Mutating a minibinder against an ImmA/IrrE family metallo-endopeptidase

The target was an ImmA/IrrE family metallo-endopeptidase from Lactobacillaceae.

Target sequence: MDDLMNFLCNYAFNHKIGYQLDPTKFTPNEPSFSNGTLRFVVINMNWKTKNEIPFQFAHEISHVLNGDVGINRFPVKPTLLKEEHAADKGAMKILLEYCDLNKIQISTAAQFMETFGIPNYPYDSVSEVINNFYGVKYDVDEEFLKN

Starting binder: QKKLSKKTQKYLMIIIEAMFQQLKDIVKKLEKDNSPNVQEFKKLFEENVEKIEKFIKKYRKNRDDDDDDDDFGDELIKQAPILQELLEFYYYSQ

In silico complex, binder last:
């Protein structure tokens, strides 16, 4: 398990979210899933595109953090569902926290998506998430800004 | 009363079996830990383990049954929170 997956496991634990990283029970085409009421995430480690697994994990963690009820399945196709877009944005935020802690510089939406195997997503939306993350982290009350 | 689909039951049971296996692994890991919070956790687990095992065995025995058994869905809804409460107790006892 690489450093990113270890970070995600610790992130889930620190938020009291149970998880199972399952290498054997699922086919390469079955999406990861979660239940927000039980606060539990199941990750298909046999997923066909290995570099997408961390984003699936962060996405399902975000469903639990958002309180999304029922069985949440990682979407295999683009979707217009608001809960799924919120989970995607939450997942990106979690990945940006990983980058910040590990001094990984993120300059563009394209770089960020390529680095973490994030599925095709509107670049303007990804840029907004990145800018909001760094704006919050560095936009404290300073003498430069009005008090 | 809300009826759970067979697909929903399948996913929930995968979660339930994972939670139960993790609780068993946790109790084994904490076998020699005699701190008061851990002792209480182990006691709560032991009070529920037999009931949870019986429920899981019932599901495995009947999983290919095409009958729409609303009683099984109701039992699932009752048993799943017990596992979640045990995991929560463990998290807070740390």
């Amino acid at each position: 398990m690489d450093d990113l997956m270890n970070f995600l496991c610790n992130y889930a634990f620190n938020h009291k979210i149970g998880y199972q990283l399952d290498p054997t029970k699922f086919t390469p085409n079955e999406p990861s899933f979660s239940n927000g009421t039980l606060r539990f995430v199941v990750i298909n480690m046999n997923w066909k595109t290995k570099n997408e697994i961390p984003f699936q994990f962060a996405h399902e963690i975000s469903h639990v953090l958002n309180g999304d009820v029922g069985i949440n399945r990682f979407p295999v196709k683009p979707t217009l569902l608001k809960e799924e877009h919120a989970a995607d944005k939450g997942a990106m935020k979690i990945l940006l926290e990983y980058c910040d802690l590990n001094k990984i510089q993120i300059s563009t939406a394209a770089q960020f998506m390529e680095t973490f195997g994030i599925p095709n997503y509107p670049y303007d939306s990804v840029s907004e998430v990145i800018n909001n993350f760094y704006g919050v982290k560095y936009d404290v009350d300073e003498e430069f800004l009005k008090n | 009363q809300k009826k759970l689909s067979k697909k929903t039951q399948k996913y929930l049971m995968i979660i339930i079996e994972a939670m139960f296996q993790q609780l068993k692994d946790i109790v084994k890991k904490l076998e020699k830990d005699n701190s008061p919070n851990v002792q209480e956790f182990k006691k709560l687990f032991e009070e529920n383990v037999e009931k949870i095992e019986k429920f899981i065995k019932k599901y495995r025995k009947n999983r290919d049954d095409d009958d729409d058994d609303d009683d099984f869905g109701d039992e699932l809804i009752k048993q799943a929170p017990i596992l979640q409460e045990l995991l929560e107790f463990y998290y807070y006892s740390q």

Nothing was measured; all structures and effects on binding were predicted by a model.

By the model's reckoning, the L12M/I15V/A18S/Y91W variant was a far weaker binder than the starting design. In the binder's first helix, Met12 only grazed target Ile71, and the shorter Val15 no longer reached target Leu38. In the third helix, Trp91 spread over target Phe13 and Lys16 to Gly18 but lacked the tyrosine's backbone hydrogen bond. Looser packing along the first helix may have outweighed the broader ring.

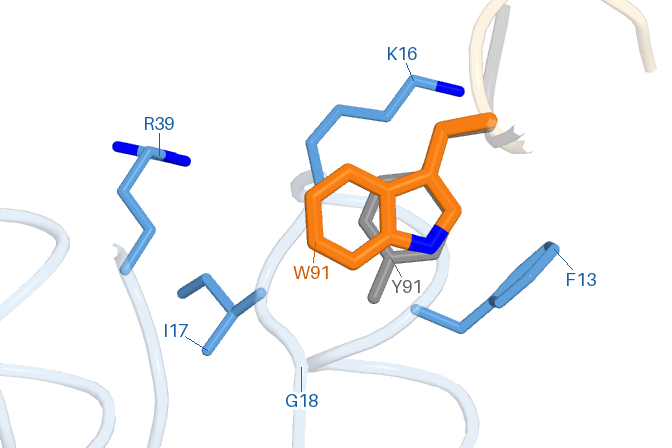
Y91W beside target Phe13, Lys16, Ile17 and Gly18, with the old side chain gray, the new one orange and target residues blue. Dashes in these pictures mark polar contacts in a single prediction; the description keeps to bonds found in a majority of the models.

The L12N/Y90M/Y91F variant was predicted to show stronger binding than the starting design. Asn12 stayed against target Ile71 and added a hydrogen bond to target Asn35. Phe91 gave up the hydrogen bond to target Gly18 but lay against Phe13, Lys16 and Ile17, a largely nonpolar surface suited to a plain ring. Position 90 made no lasting contact either way. This became the working design.

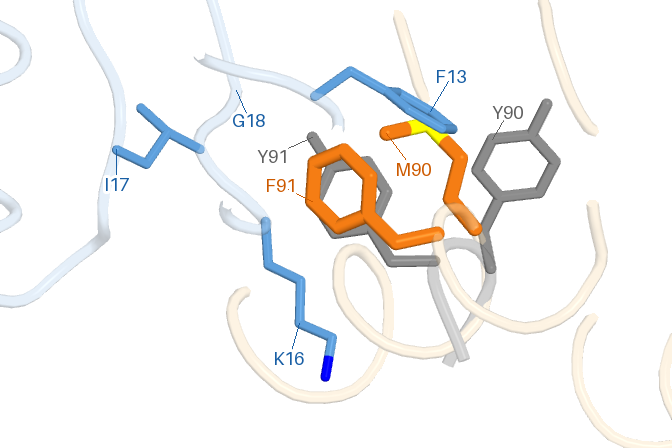
Y91F and Y90M with target Phe13, Lys16, Ile17 and Gly18.

In terms of predicted binding, K7P/Y11F/N12P/L87K made the binder far inferior to the working design. The model could not place it reliably, so its contacts were unknown. Proline lacks the backbone NH that a helix needs, and the new prolines may have distorted the stretch facing target Ile71 and Arg73.

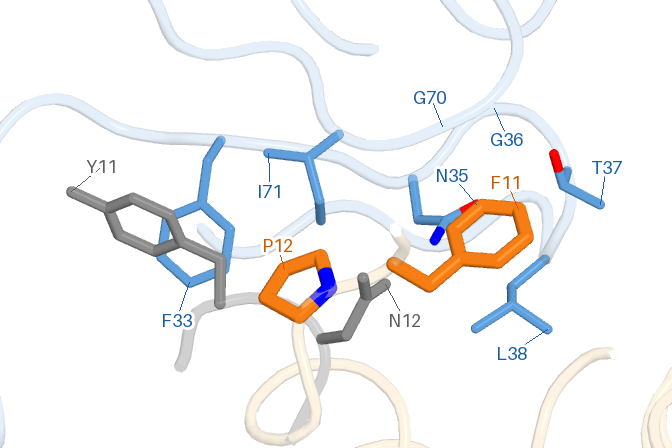
Y11F and N12P, laid onto the earlier design's pose, near target Phe33, Asn35 and Ile71.

Modelling A18F/E88Q/Q94L suggested better binding to the target. Ala18 had touched only target Gln20 and Phe40, whereas Phe18 also reached Asp22, Lys25 and Val42, apparently filling spare room. Gln88 hydrogen-bonded to the backbone of target Lys16, where the glutamate had made no stable contact. The binder's last residue, now leucine, lost touch with target Phe13. All three mutations entered the working design.

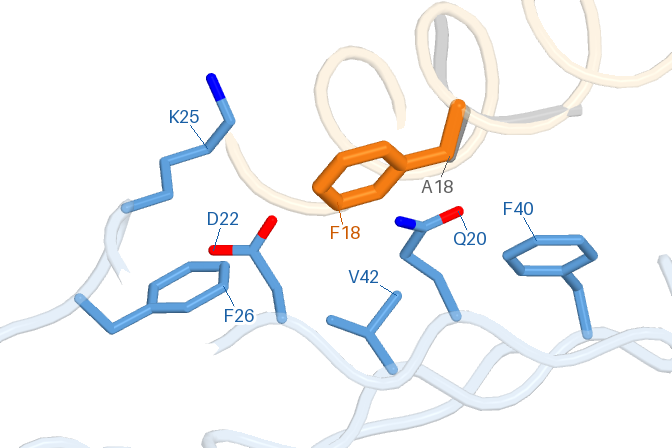
A18F among target Gln20, Asp22, Lys25, Phe40 and Val42.

Next came I14V/A80L/Q88N/F91I, which diminished predicted binding. Val14 still met target Phe26 and Phe33, and Leu80 still met target Leu38. The shorter Asn88, however, lost the bond to target Lys16, and Ile91 left the patch around target Phe13. These losses on the third helix seemed the likelier cause.

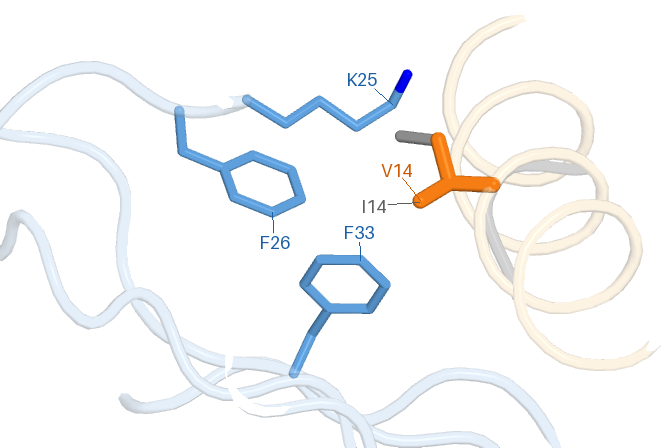
I14V beside target Lys25, Phe26 and Phe33.

The M19F/Q84D/L87H variant bound less strongly than the working design in the model. Phe19 simply took over the methionine's contact with target Phe40, while Asp84 dropped the glutamine's contact with target Leu38. His87 traded target Phe40 for Arg39 and bonded to the target's Lys16 backbone, as binder Gln88 ceased to. Binder Ala80 also left target Leu38, so poorer coverage of that loop residue may have mattered.

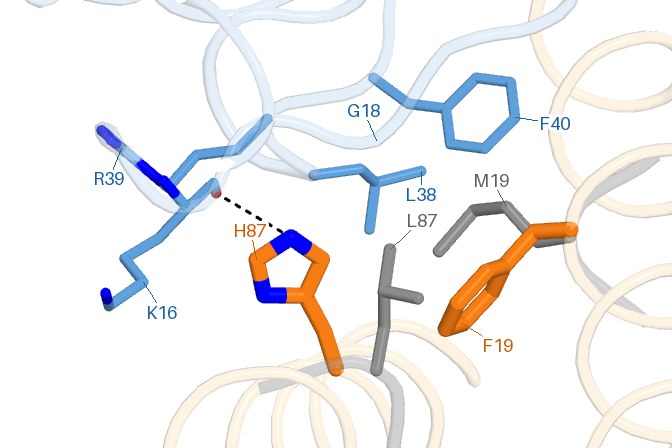
L87H and M19F with target Lys16, Leu38, Arg39 and Phe40.

The model rated I14E/M19E/Q84Y a far weaker binder than the working design and found no dependable arrangement for the complex. Ile14 had rested on target Phe26 and Phe33, and Met19 on target Phe40. Burying carboxylates against those rings would be costly, although the bulky Tyr84 could also have contributed.

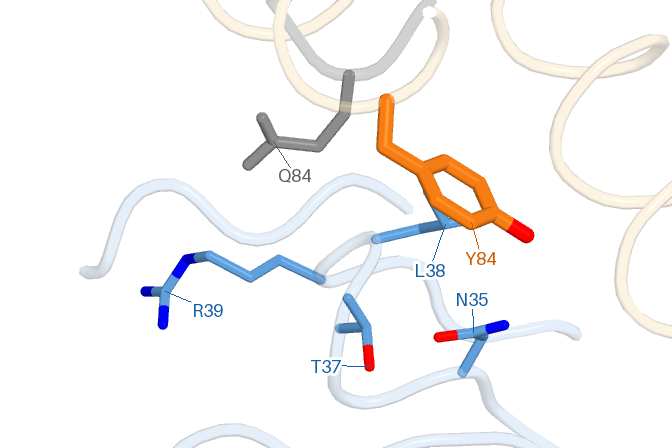
Q84Y, laid onto the earlier design's pose, near target Asn35, Thr37, Leu38 and Arg39.

The K7R/I15Y/Q22F variant was expected to show much weaker binding than the working design. Arg7 kept a positive charge near target Arg73. Tyr15 touched more of the target and bonded to its Ser34 and Asn35 backbone, but binder Asn12 lost its contacts and binder Tyr11 left target Phe33, as if crowded out. Phe22 could not reproduce the glutamine's hydrogen bonds to target Tyr19 and Gln20.

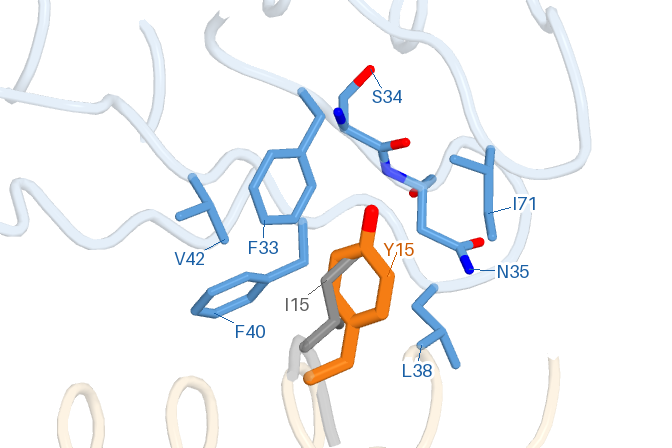
I15Y among target Phe33, Ser34, Asn35, Leu38, Phe40 and Val42.

For binding, Y11F/F91S/Y92A presumably left the binder far inferior to the working design. Phe11 preserved the tyrosine's contacts with target Phe33, Ile71 and Arg73. In contrast, Ser91 merely brushed target Phe13, and both Ala92 and binder Gln88 lost target Lys16. Stripping the rings from the end of the third helix probably released it from that patch.

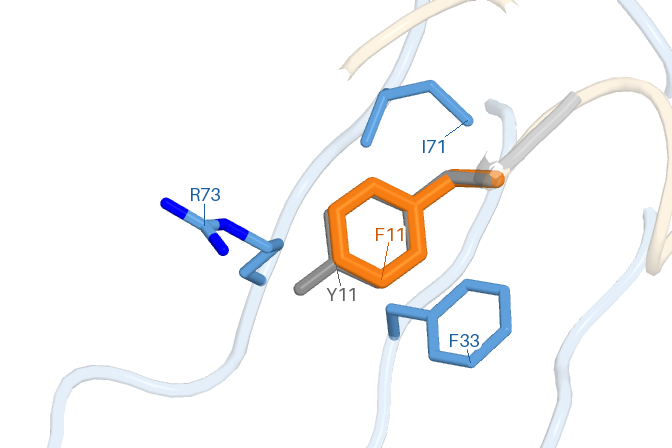
Y11F beside target Phe33, Ile71 and Arg73.

The calculation for I15N/A80Y/L87Y suggested much poorer binding. Ile15 had sat against target Phe33, Asn35 and Phe40; Asn15 retained only Phe40 and put a polar amide in largely hydrophobic surroundings, a plausible penalty. Tyr80 added a hydrogen bond to target Asn35 and Tyr87 stayed on target Phe40, but binder Gln88 lost its bond to target Lys16.

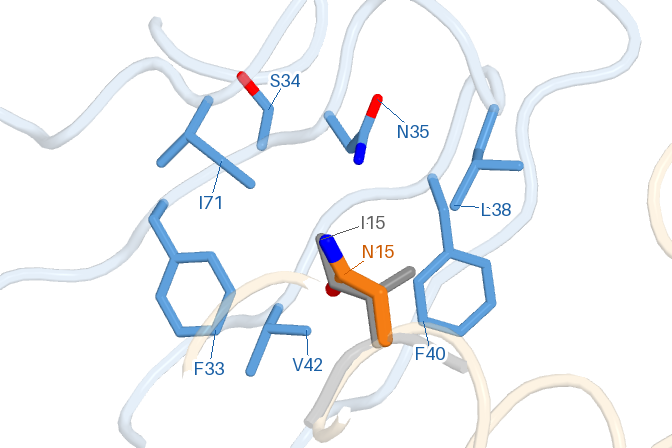
I15N with target Phe33, Asn35, Leu38 and Phe40.

When I15L/Q88E/F91Q was examined, computed binding was reduced. Leu15 kept the isoleucine's partners and added target Ser34 and Val42. Glu88, however, did not bond to the backbone of target Lys16, and Gln91 held only target Phe13. The contacts pointed more to the third helix than to the leucine.

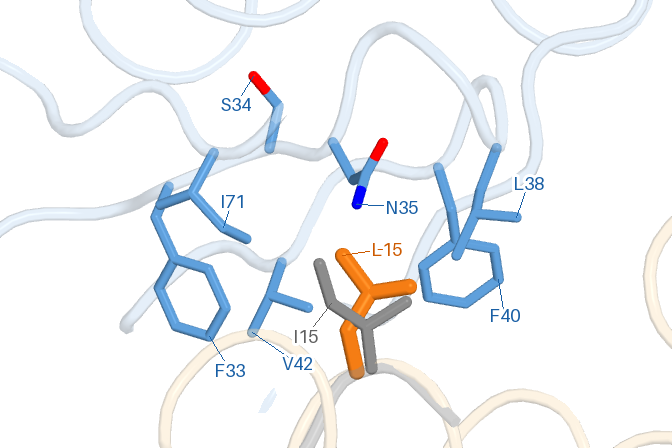
I15L among target Phe33, Ser34, Asn35, Phe40 and Val42.

The N12L/F18A/Q22N/S93T variant was predicted to bind less strongly than the working design. Leu12 could not hydrogen-bond to target Asn35, and Ala18 withdrew from target Asp22, Lys25 and Val42. Asn22 kept the bond to the target's Tyr19 backbone but not that to Gln20. Thr93 stayed out of contact. The losses along the first helix may have added up.

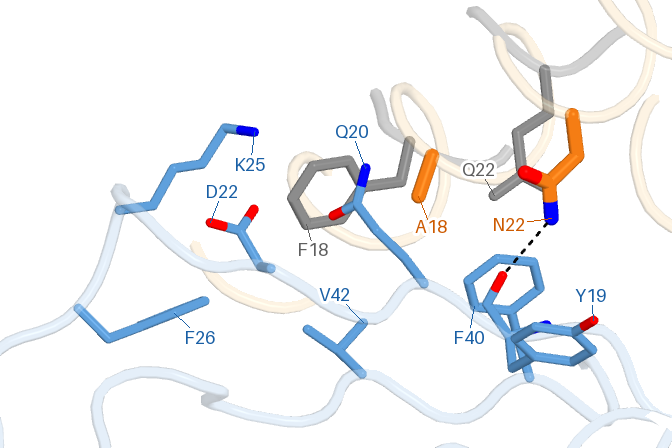
F18A and Q22N with target Tyr19, Gln20, Asp22, Lys25, Phe40 and Val42.

By the model's reckoning, K7L/Y11L/F18A/Q84S was about as good a binder as the working design, which was retained. Ala18 again covered less surface, and Ser84 left target Leu38. Leu11 kept the tyrosine's partners, while Leu7 replaced a like-charge pairing with packing against target Arg73. That relief may have offset the losses; in this combination, at least, Phe18 was dispensable.

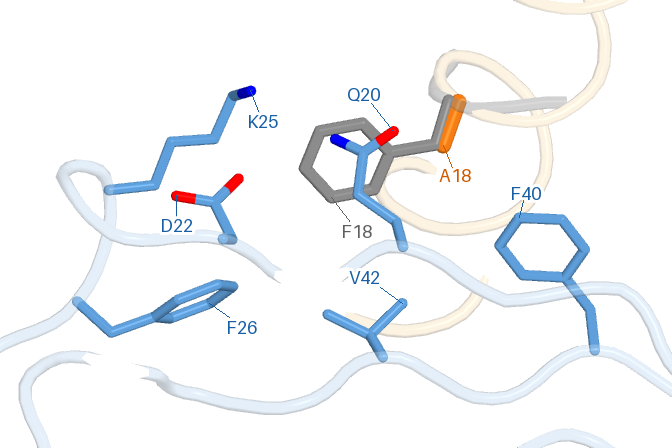
F18A with target Gln20, Asp22, Lys25, Phe40 and Val42.

The I15F/Q84F/Y92F variant was expected to bind much more weakly than the working design, and no reliable placement emerged. The replaced residues had faced the target's Phe33, Leu38 and Lys16, respectively. As with Tyr15 earlier, a ring at position 15 may have been too bulky, but there were no contacts to confirm this.

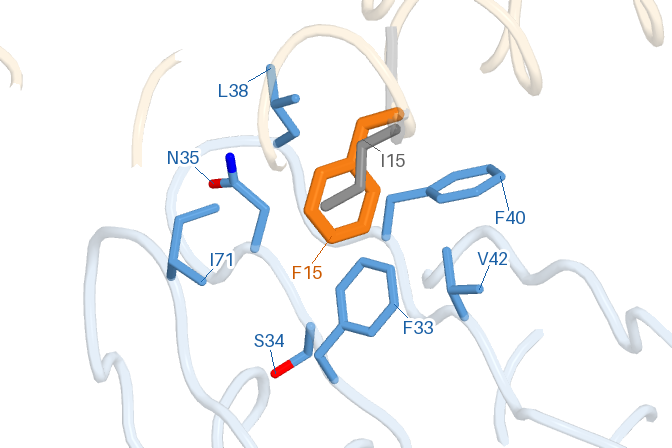
I15F near target Phe33, Asn35, Leu38 and Phe40.

In predicted binding, F18L/M19F/A80Q made the binder inferior to the working design. Leu18 kept only target Gln20 and Val42, Phe19 again stayed on target Phe40, and Gln80 only skimmed the target loop around Leu38. Binder Leu87 and Gln88 also lost their contacts, suggesting a less well seated third helix.

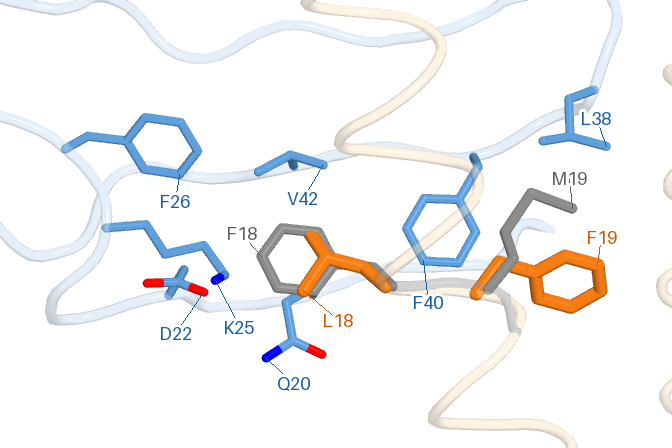
F18L and M19F with target Gln20, Lys25, Phe40 and Val42.

Modelling I14V/Q22Y/A80L suggested far poorer binding. Tyr22 lay along the target strand from Gly18 to Gln20 without the glutamine's hydrogen bonds, echoing Phe22. Val14 lost target Phe26 this time, Leu80 stayed on target Leu38, and binder Leu87 and Gln88 disengaged. The strand seemed to prefer an amide partner to a ring.

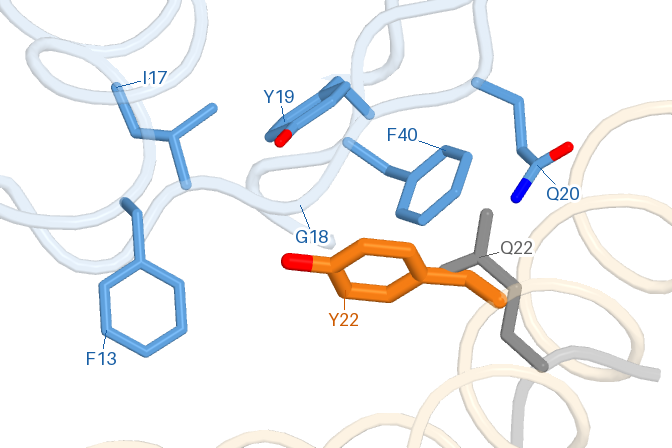
Q22Y beside target Gly18, Tyr19, Gln20 and Phe40.

With Y11L/P81L/E85S/L87R, predicted binding was enhanced. Leu11 again kept target Phe33, Ile71 and Arg73. Arg87 exchanged packing on target Phe40 for hydrogen bonds to the backbone of target Leu38 and Arg39, whose carbonyls would suit its guanidinium group, while binder Gln88 lost its bond to target Lys16. Positions 81 and 85 stayed out of contact, though removing a proline may have steadied the helix. All four mutations were kept.

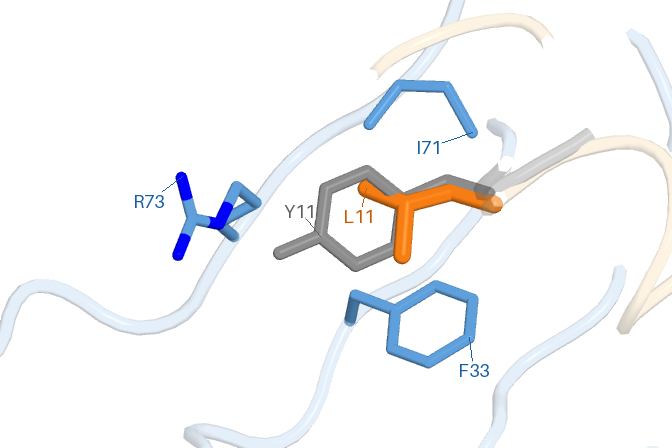
Y11L beside target Phe33, Ile71 and Arg73.

That variant was the best overall, with a confidently modelled interface and predicted binding far better than at the start. It carried Y11L/L12N/A18F/P81L/E85S/L87R/E88Q/Y90M/Y91F/Q94L.

Final binder: QKKLSKKTQKLNMIIIEFMFQQLKDIVKKLEKDNSPNVQEFKKLFEENVEKIEKFIKKYRKNRDDDDDDDDFGDELIKQALILQSLRQFMFYSL

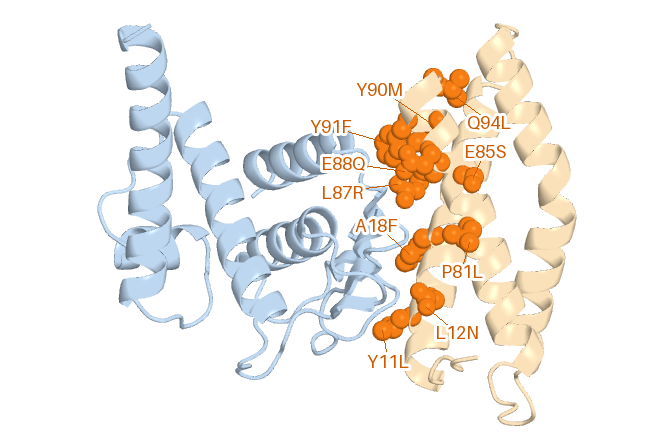
The final complex, with the target pale blue, the binder pale orange and side chains that differ from the start as orange spheres.

Mutations always came in groups, so preferences at single positions remained inferences. On the first helix, the predictions favored a nonpolar face over target Phe26, Phe33, Phe40 and Ile71: leucine or tyrosine at binder position 11, isoleucine at 14 and 15, methionine at 19 and, less strictly, phenylalanine at 18. They favored amides alongside it, with binder Asn12 bonding to target Asn35 and binder Gln22 to target Tyr19 and Gln20.

On the third helix, they favored Ala80 and Gln84 against target Leu38, Arg87 donating hydrogen bonds to the nearby target backbone, and the rings of Phe91 and Tyr92 on the patch formed by target Phe13, Lys16 and Ile17. They argued against prolines in the first helix, acidic residues at binder positions 14 and 19, rings at 15 or 22, a smaller or polar residue at 15, and loss of the ring at 91.